A surface that mixes hydrophobic and charged side chains poses a double problem: a binder must cover the former without leaving the latter stripped of water and unpaired. Such a site, formed by helices and loops of an actinomycete pimeloyl-ACP methyl ester carboxylesterase, was addressed here with a 119-residue nanobody. All structures and binding effects came from computation, not experiment.

Target sequence: MAGSNGCSTAALLASTAPDRVERLLLAWPATAGDPTMDALARRGLTDRGAPPRSVDALLSGATLRGLSDAEIARLSMPVGVLPALPANPVHQRRTVEALRDLLPHAIELPGCPEPPRRDFAPHLEIFVEAVAAFAA

Starting nanobody: QVKLEESGGGLVQAGRSLRLSCAASEHTSRNEVRGWFRQAPGKERESVAVIIREDPDTSYADSVKGRFTISRDNAKKTLYLQMNSLKPEDTAVYYCAAFDTDSYRPLSWGQGTQVTVSS

Backbone model:
């Protein structure tokens, strides 16, 4: 399971080494391909000292950062997508919809607020149950 | 917590212009990132434009690029959105936002101002 920007790392691992990944759970996937949100992410990476070419690579992608839609569509293992509810500018519903379109076998899990948001705590039990059911 | 107050919305005909303002109530960082977002009925809130520092580093959603301009007046602690060539699909509640300086995530929102564009 990976959350937010970690979804890109997990999906890249699953794409490059599919035999090492039995199941892929993408929780609160961070949205790629939004020019204003990409500009904010670029500034954050640059402020932390990332060189421009590395920033360009990390922010590539139309759906998940750092992957092409073709790379995503080739994922054959079981995939779960857990949306942010409510959706927010960093974790937009359109990313979940794009993942479902690219991965017809993917299942959507019950959404919740992304941690460490204050309003996550009431959802913890439902979240754990959904993750456990997906892992089984 | 910063209080943000939007103004300047209204009903306008397609092809016309509006200018939105966002006043900050107090004690904001001079380098605080600010942006405009909008929410149409039945849709999620989406980014429209952001401005990231005194040296203008601006970015726009593709749907508004070339028509909208974000700017700010640091002396008045005010953020602006100039909206030209308005289209019916620009109809939404417009919000200004202040961002966290470390994560660049939206932290604070105003109450919103309604913009309605008639065909």
């Amino acid at each position: 399971m990976a959350g937010s920007n970690g979804c890109s790392t997990a999906a890249l691992l699953a794409s490059t080494a599919p035999d090492r990944v039995e199941r892929l759970l993408l929780a609160w996937p961070a949205t790629a391909g939004d020019p204003t949100m990409d500009a904010l992410a670029r500034r954050g990476l640059t402020d932390r000292g990332a060189p421009p070419r590395s920033v360009d690579a990390l922010l590539s992608g139309a759906t998940l950062r750092g992957l092409s839609d073709a790379e995503i569509a080739r994922l054959s293992m079981p995939v779960g997508v857990l949306p942010a509810l409510p959706a927010n500018p960093v974790h937009q519903r359109r990313t979940v919809e794009a993942l479902r379109d690219l991965l017809p076998h993917a299942i959507e899990l019950p959404g919740c607020p992304e941690p460490p948001r204050r309003d996550f705590a009431p959802h913890l039990e439902i979240f754990v149950e959904a993750v456990a059911a997906f892992a089984a | 917590q910063v209080k943000l107050e939007e103004s300047g919305g209204g009903l306008v005909q397609a092809g016309r212009s509006l200018r939105l303002s966002c006043a900050a109530s107090e004690h904001t960082s001079r380098n605080e990132v600010r942006g405009w977002f909008r929410q149409a009925p039945g849709k999620e809130r989406e980014s429209v434009a952001v401005i990231i520092r005194e040296d203008p580093d601006t970015s726009y959603a593709d749907s508004v690029k070339g028509r909208f301009t974000i700017s700010r007046d640091n002396a008045k602690k005010t953020l602006y959105l100039q909206m030209n060539s308005l289209k019916p699909e620009d109809t939404a509640v417009y919000y200004c936002a202040a961002f966290d300086t470390d994560s660049y995530r939206p932290l604070s929102w105003g109450q919103g101002t309604q913009v309605t564009v008639s065909s």

Residues were numbered sequentially along each chain, not by an antibody scheme. At the outset, the nanobody's CDR2 and CDR3 loops met the target helix bearing L40, R43 and D47, while its framework reached target M37, P89 and their neighbours. Each variant was compared with the working design, the best obtained up to that point.

## Variant 1: V33->S + D102->R

V33->S + D102->R rendered the nanobody a weaker predicted binder. In CDR1, serine grazed target L40 as valine had, while R102 in CDR3 turned a marginal contact with target R48 into a backbone hydrogen bond. Binder F99 and Y104 gained contacts, although Y104 left target G44. These gains did not explain the decline, but a hydroxyl may have suited the leucine poorly.

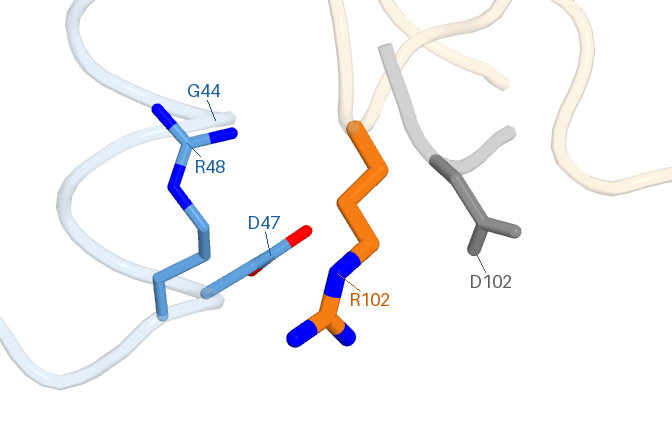
D102->R near target G44, D47 and R48, with the old side chain in gray, the new in orange and target residues in blue. Dashes in these pictures mark polar contacts in a single prediction; the description keeps to bonds found in a majority of the models.

## Variant 2: R53->H + P106->G

Turning to R53->H + P106->G, the pair hurt predicted binding. R53 in CDR2 had formed a salt bridge with target D47, which a shorter, mostly neutral histidine would struggle to keep. P106 in CDR3 had no steady contact, but glycine could have loosened its loop. No reliable pose emerged to test either idea.

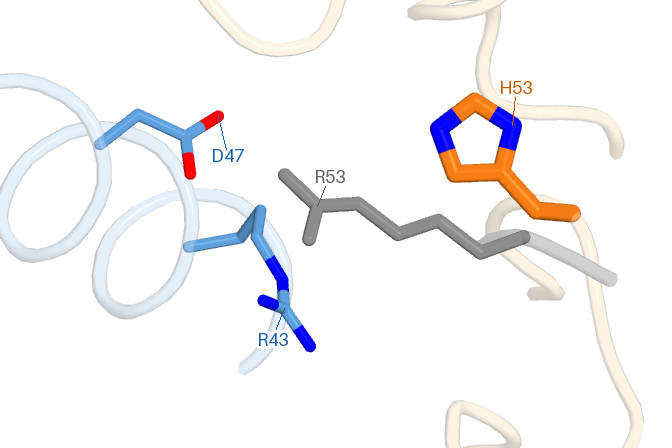
R53->H overlaid on the working design's pose, with target R43 and D47.

## Variant 3: D102->R

D102->R alone appeared to leave predicted potency about equal to that of the working design. Arginine, like aspartate, only brushed target R48, and binder S47 stopped packing against target T36. This neutral result pointed to V33->S as the likelier liability in variant 1.

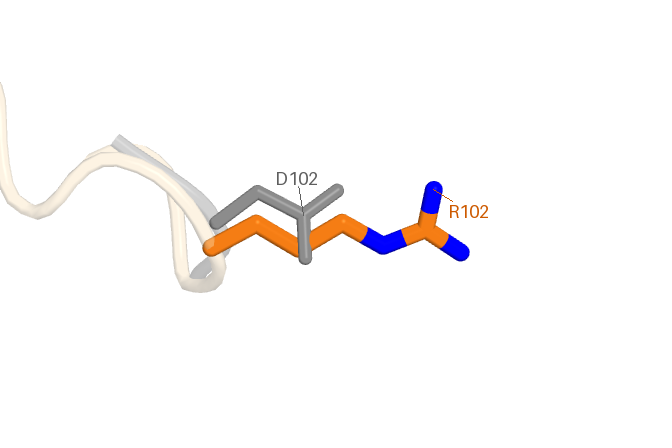
D102->R, with no target residue close enough to be drawn.

## Variant 4: I52->Q + Y104->L

For I52->Q + Y104->L, the finding was that predicted binding deteriorated. I52 in CDR2 had packed against target A39, L40 and R43, and Y104 in CDR3 against L40, R43 and G44 while hydrogen-bonding to D47. Glutamine added polarity and leucine removed both ring and hydroxyl. Either could have mattered, and the new placement was uncertain.

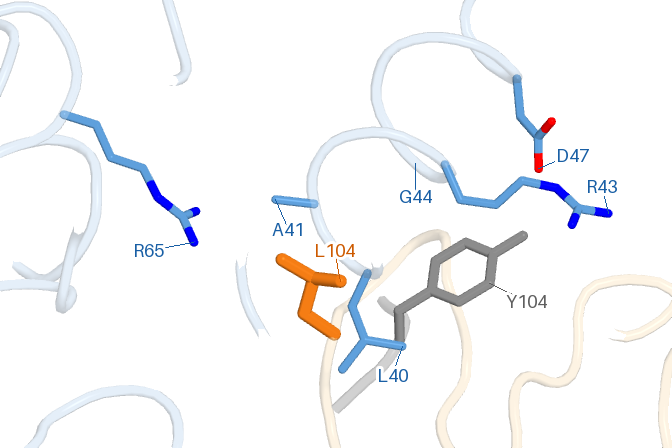
Y104->L among target L40, A41, R43, G44, D47 and R65.

## Variant 5: I52->P + P106->V

I52->P + P106->V made the nanobody far less potent in the prediction, leaving no dependable pose. Proline at 52 removed a backbone NH and the branched side chain that had covered target A39, L40 and R43. Valine at 106 lifted a restraint on CDR3, so either loop might have changed shape.

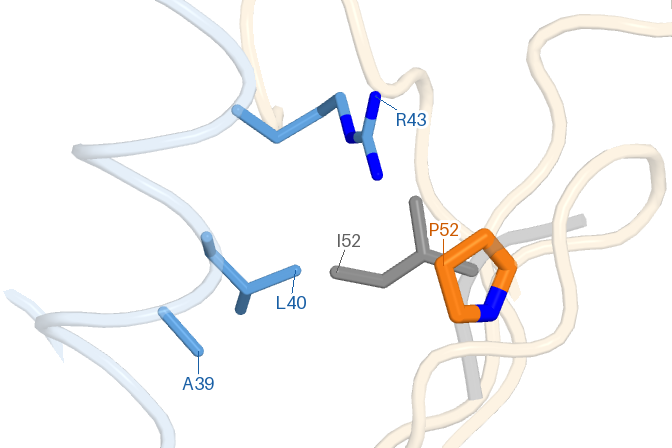
I52->P overlaid on the working design's pose, with target A39, L40 and R43.

## Variant 6: V50->Y + Y104->M

The pair V50->Y + Y104->M severely harmed modelled binding. V50 in CDR2 had rested against target T36 and L40, where tyrosine may have been too large. Methionine could not reproduce the hydrogen bond from Y104 to target D47. The complex was not modelled with confidence, and the two effects could not be separated.

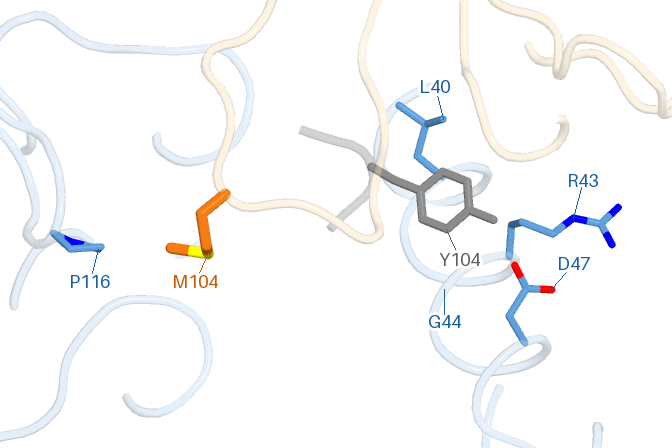
Y104->M overlaid on the working design's pose, with target L40, R43, G44, D47 and P116.

## Variant 7: R53->L + R105->T

Relative to the working design, R53->L + R105->T was expected to lower potency. Leucine offered no charge for target D47, and threonine shortened the CDR3 side chain that had lain against target V90. Both losses were plausible causes, but the binder's position was unresolved.

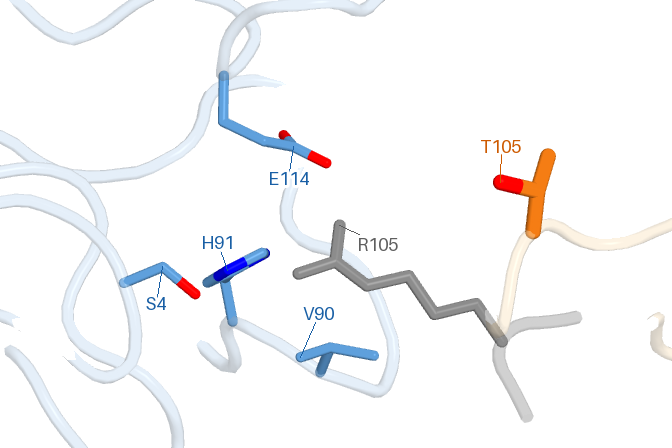
R105->T overlaid on the working design's pose, with target S4, V90, H91 and E114.

## Variant 8: Y104->F

With Y104->F, predicted binding declined. Phenylalanine retained the packing against target L40, R43 and G44 but lost the hydrogen bond to D47. Because only the hydroxyl had been removed, this position evidently needed a polar tip as well as a ring, consistent with the leucine and methionine variants.

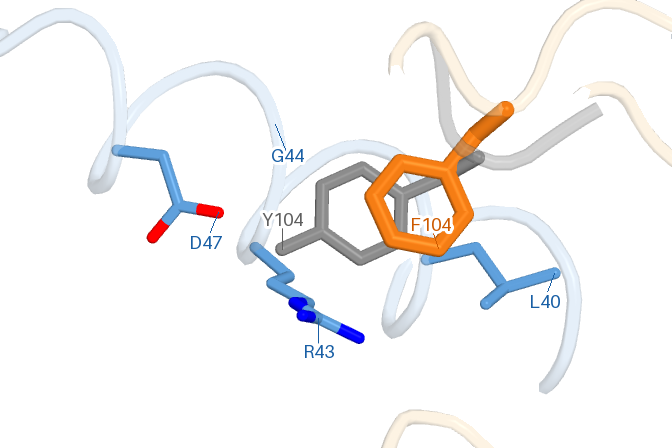
Y104->F beside target L40, R43, G44 and D47.

## Variant 9: V50->W + R105->I

V50->W + R105->I rendered the nanobody a much weaker predicted binder, with no credible pose. Tryptophan brought a large, rigid ring to the spot where valine had met target T36 and L40, again suggesting crowding. Isoleucine, although chemically suited to target V90, lacked arginine's reach and may also have contributed.

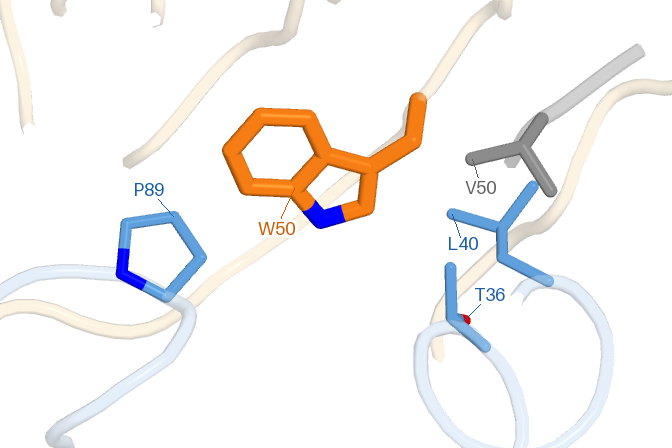
V50->W near target T36, L40 and P89.

## Variant 10: F99->L + P106->L

As for F99->L + P106->L, the combination hurt computed binding greatly. F99 in CDR3 had packed on target L40, and leucine offered a smaller hydrophobic face. Since the loop also lost its proline and no pose was trustworthy, the cost of removing the ring remained unknown.

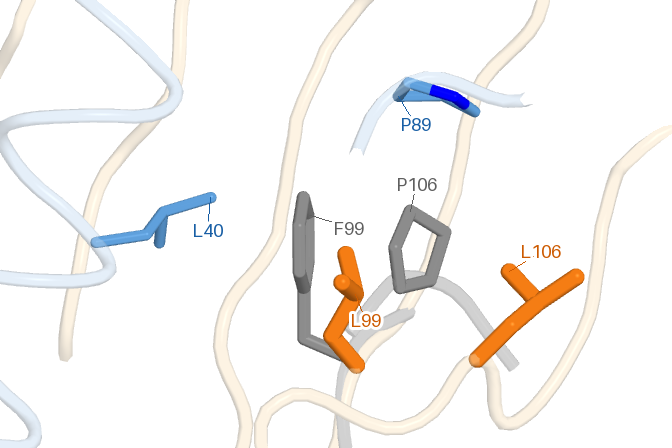
F99->L and P106->L overlaid on the working design's pose, with target L40 and P89.

## Variant 11: V50->R

V50->R appeared to leave predicted potency far below that of the working design. A long, charged side chain replaced the compact contact with target T36 and L40, and the model found no convincing arrangement. Burying a charge may have been costly, but bulk was the feature shared by all three replacements at this position.

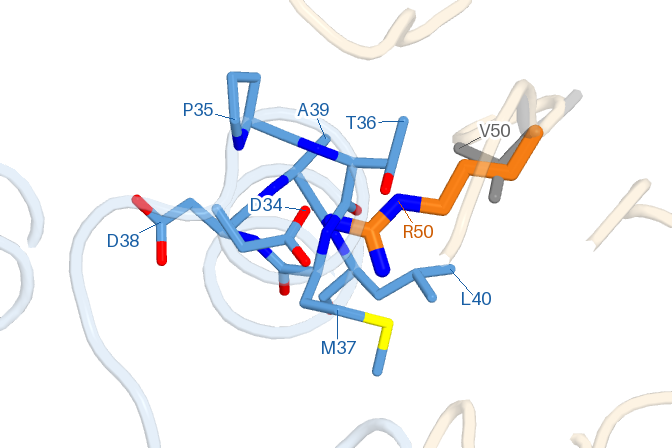
V50->R overlaid on the working design's pose, with target residues D34 through L40.

## Variant 12: P106->V

The result for P106->V was a steep fall in predicted binding. Proline had made no steady contact with the target, yet its replacement alone left the pose in doubt. Its ring probably held CDR3 in shape, an inference that also fitted the variants carrying glycine or leucine there. This replacement could have accounted for variant 5 by itself.

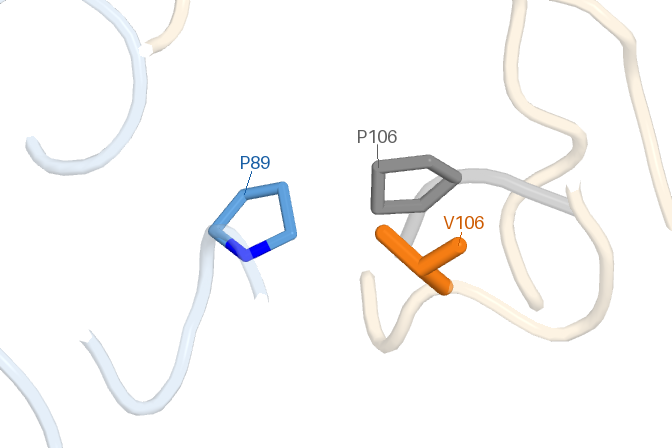
P106->V near target P89.

## Variant 13: D57->L

D57->L made the nanobody less potent in the model, which could no longer place it reliably. D57 in CDR2 had formed a salt bridge with target R43. Leucine could not, and probably left that arginine less well compensated beside the like charge of binder R53.

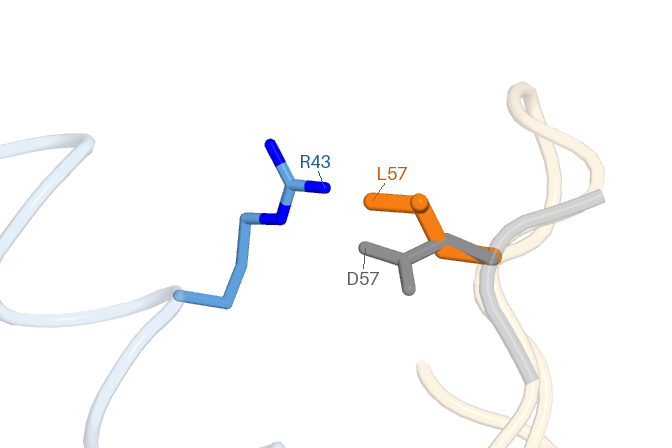
D57->L overlaid on the working design's pose, with target R43.

## Variant 14: T28->I + D102->R

Turning to T28->I + D102->R, the pair helped predicted binding greatly and was carried into the working design. Position 28 in CDR1 made no steady target contact as either residue, while R102 formed a backbone hydrogen bond to target R48. Binder R30 gained a backbone hydrogen bond to target R43, T101 packed on R43, and F99 reached M37. Binder Y104 and W109 lost contact with target G44 and P89, respectively.

Since D102->R alone had been neutral, I28 seemed to contribute indirectly, perhaps by repositioning CDR1. It was never tested alone, so it may have needed R102.

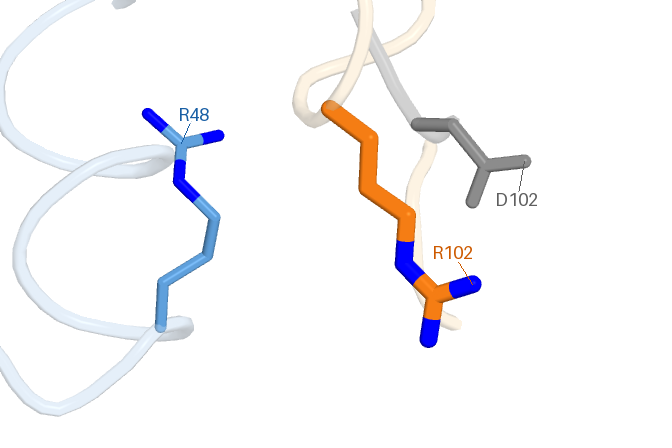
D102->R beside target R48.

## Variant 15: R53->D

R53->D was expected to reduce potency relative to the new working design. Aspartate turned the repulsion from target R43 into a salt bridge, but gave up the bridge to D47. Binder I52 and Y104 lost backbone-mediated hydrogen bonds with target R43 and M37, respectively, and F99 no longer packed on M37. As the histidine and leucine variants had hinted, reaching D47 apparently outweighed the cost of a nearby like charge.

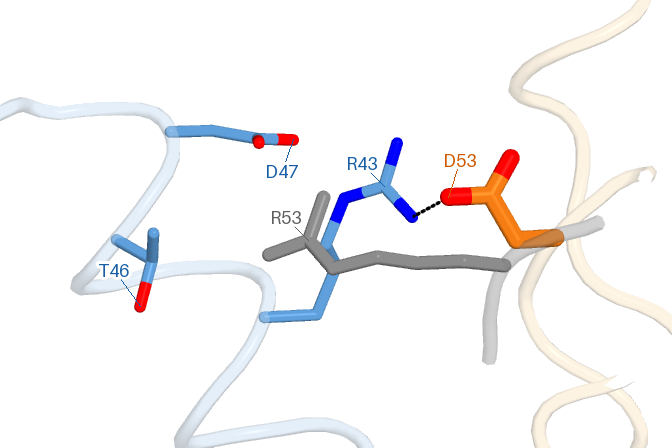
R53->D with target R43, T46 and D47.

## Variant 16: S103->R

For S103->R, predicted binding improved, and the replacement was retained. Neither serine nor arginine at this CDR3 position held a steady target contact, but binder V33 gained packing on target R43 and F99 on V90. A subtle reseating of the loops was possible, although the contacts did not reveal how arginine would cause it.

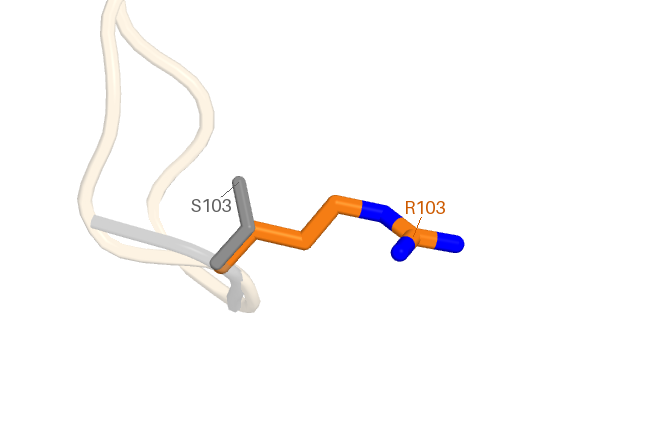
S103->R, with no target residue close enough to be drawn.

## What the predictions favored

The best design carried T28->I + D102->R + S103->R. It had a confidently modelled interface and was predicted to bind far better than the starting nanobody.

Final sequence: QVKLEESGGGLVQAGRSLRLSCAASEHISRNEVRGWFRQAPGKERESVAVIIREDPDTSYADSVKGRFTISRDNAKKTLYLQMNSLKPEDTAVYYCAAFDTRRYRPLSWGQGTQVTVSS

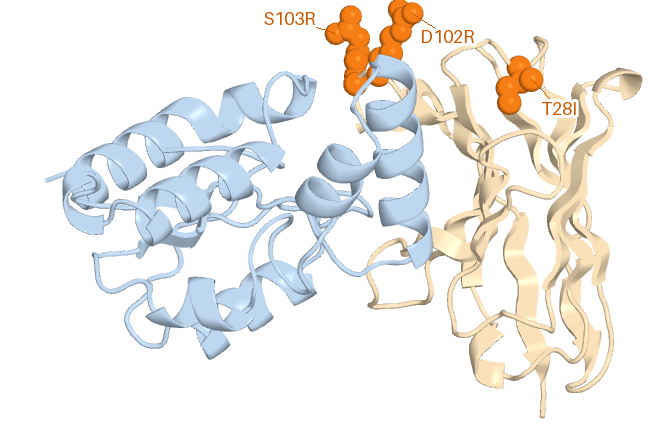
The final complex, with the target in pale blue, the binder in pale orange and side chains that differ from the start as orange spheres.

The predictions favored hydrophobic cover for target M37, L40, P89 and V90, supplied by binder V33, F37, I52, F99 and Y104. Around this patch, framework residues E44 and S47, with S59 in CDR2, provided hydrogen bonds. Position 53 preferred a long, positive side chain for target D47. Position 104 preferred a ring with a hydroxyl, and in the final model it hydrogen-bonded to target R65 and the M37 backbone instead of D47.

Compact V50 and acidic D57 were favored in the starting design, although neither was among the final steady contacts. Away from direct side-chain contact, the models favored proline at 106, arginine at 103, and isoleucine at 28 together with arginine at 102. The changes to avoid were bulk at 50, loss of the charges at 53 and 57, removal of the Y104 hydroxyl, replacement of P106 and, less certainly, serine at 33.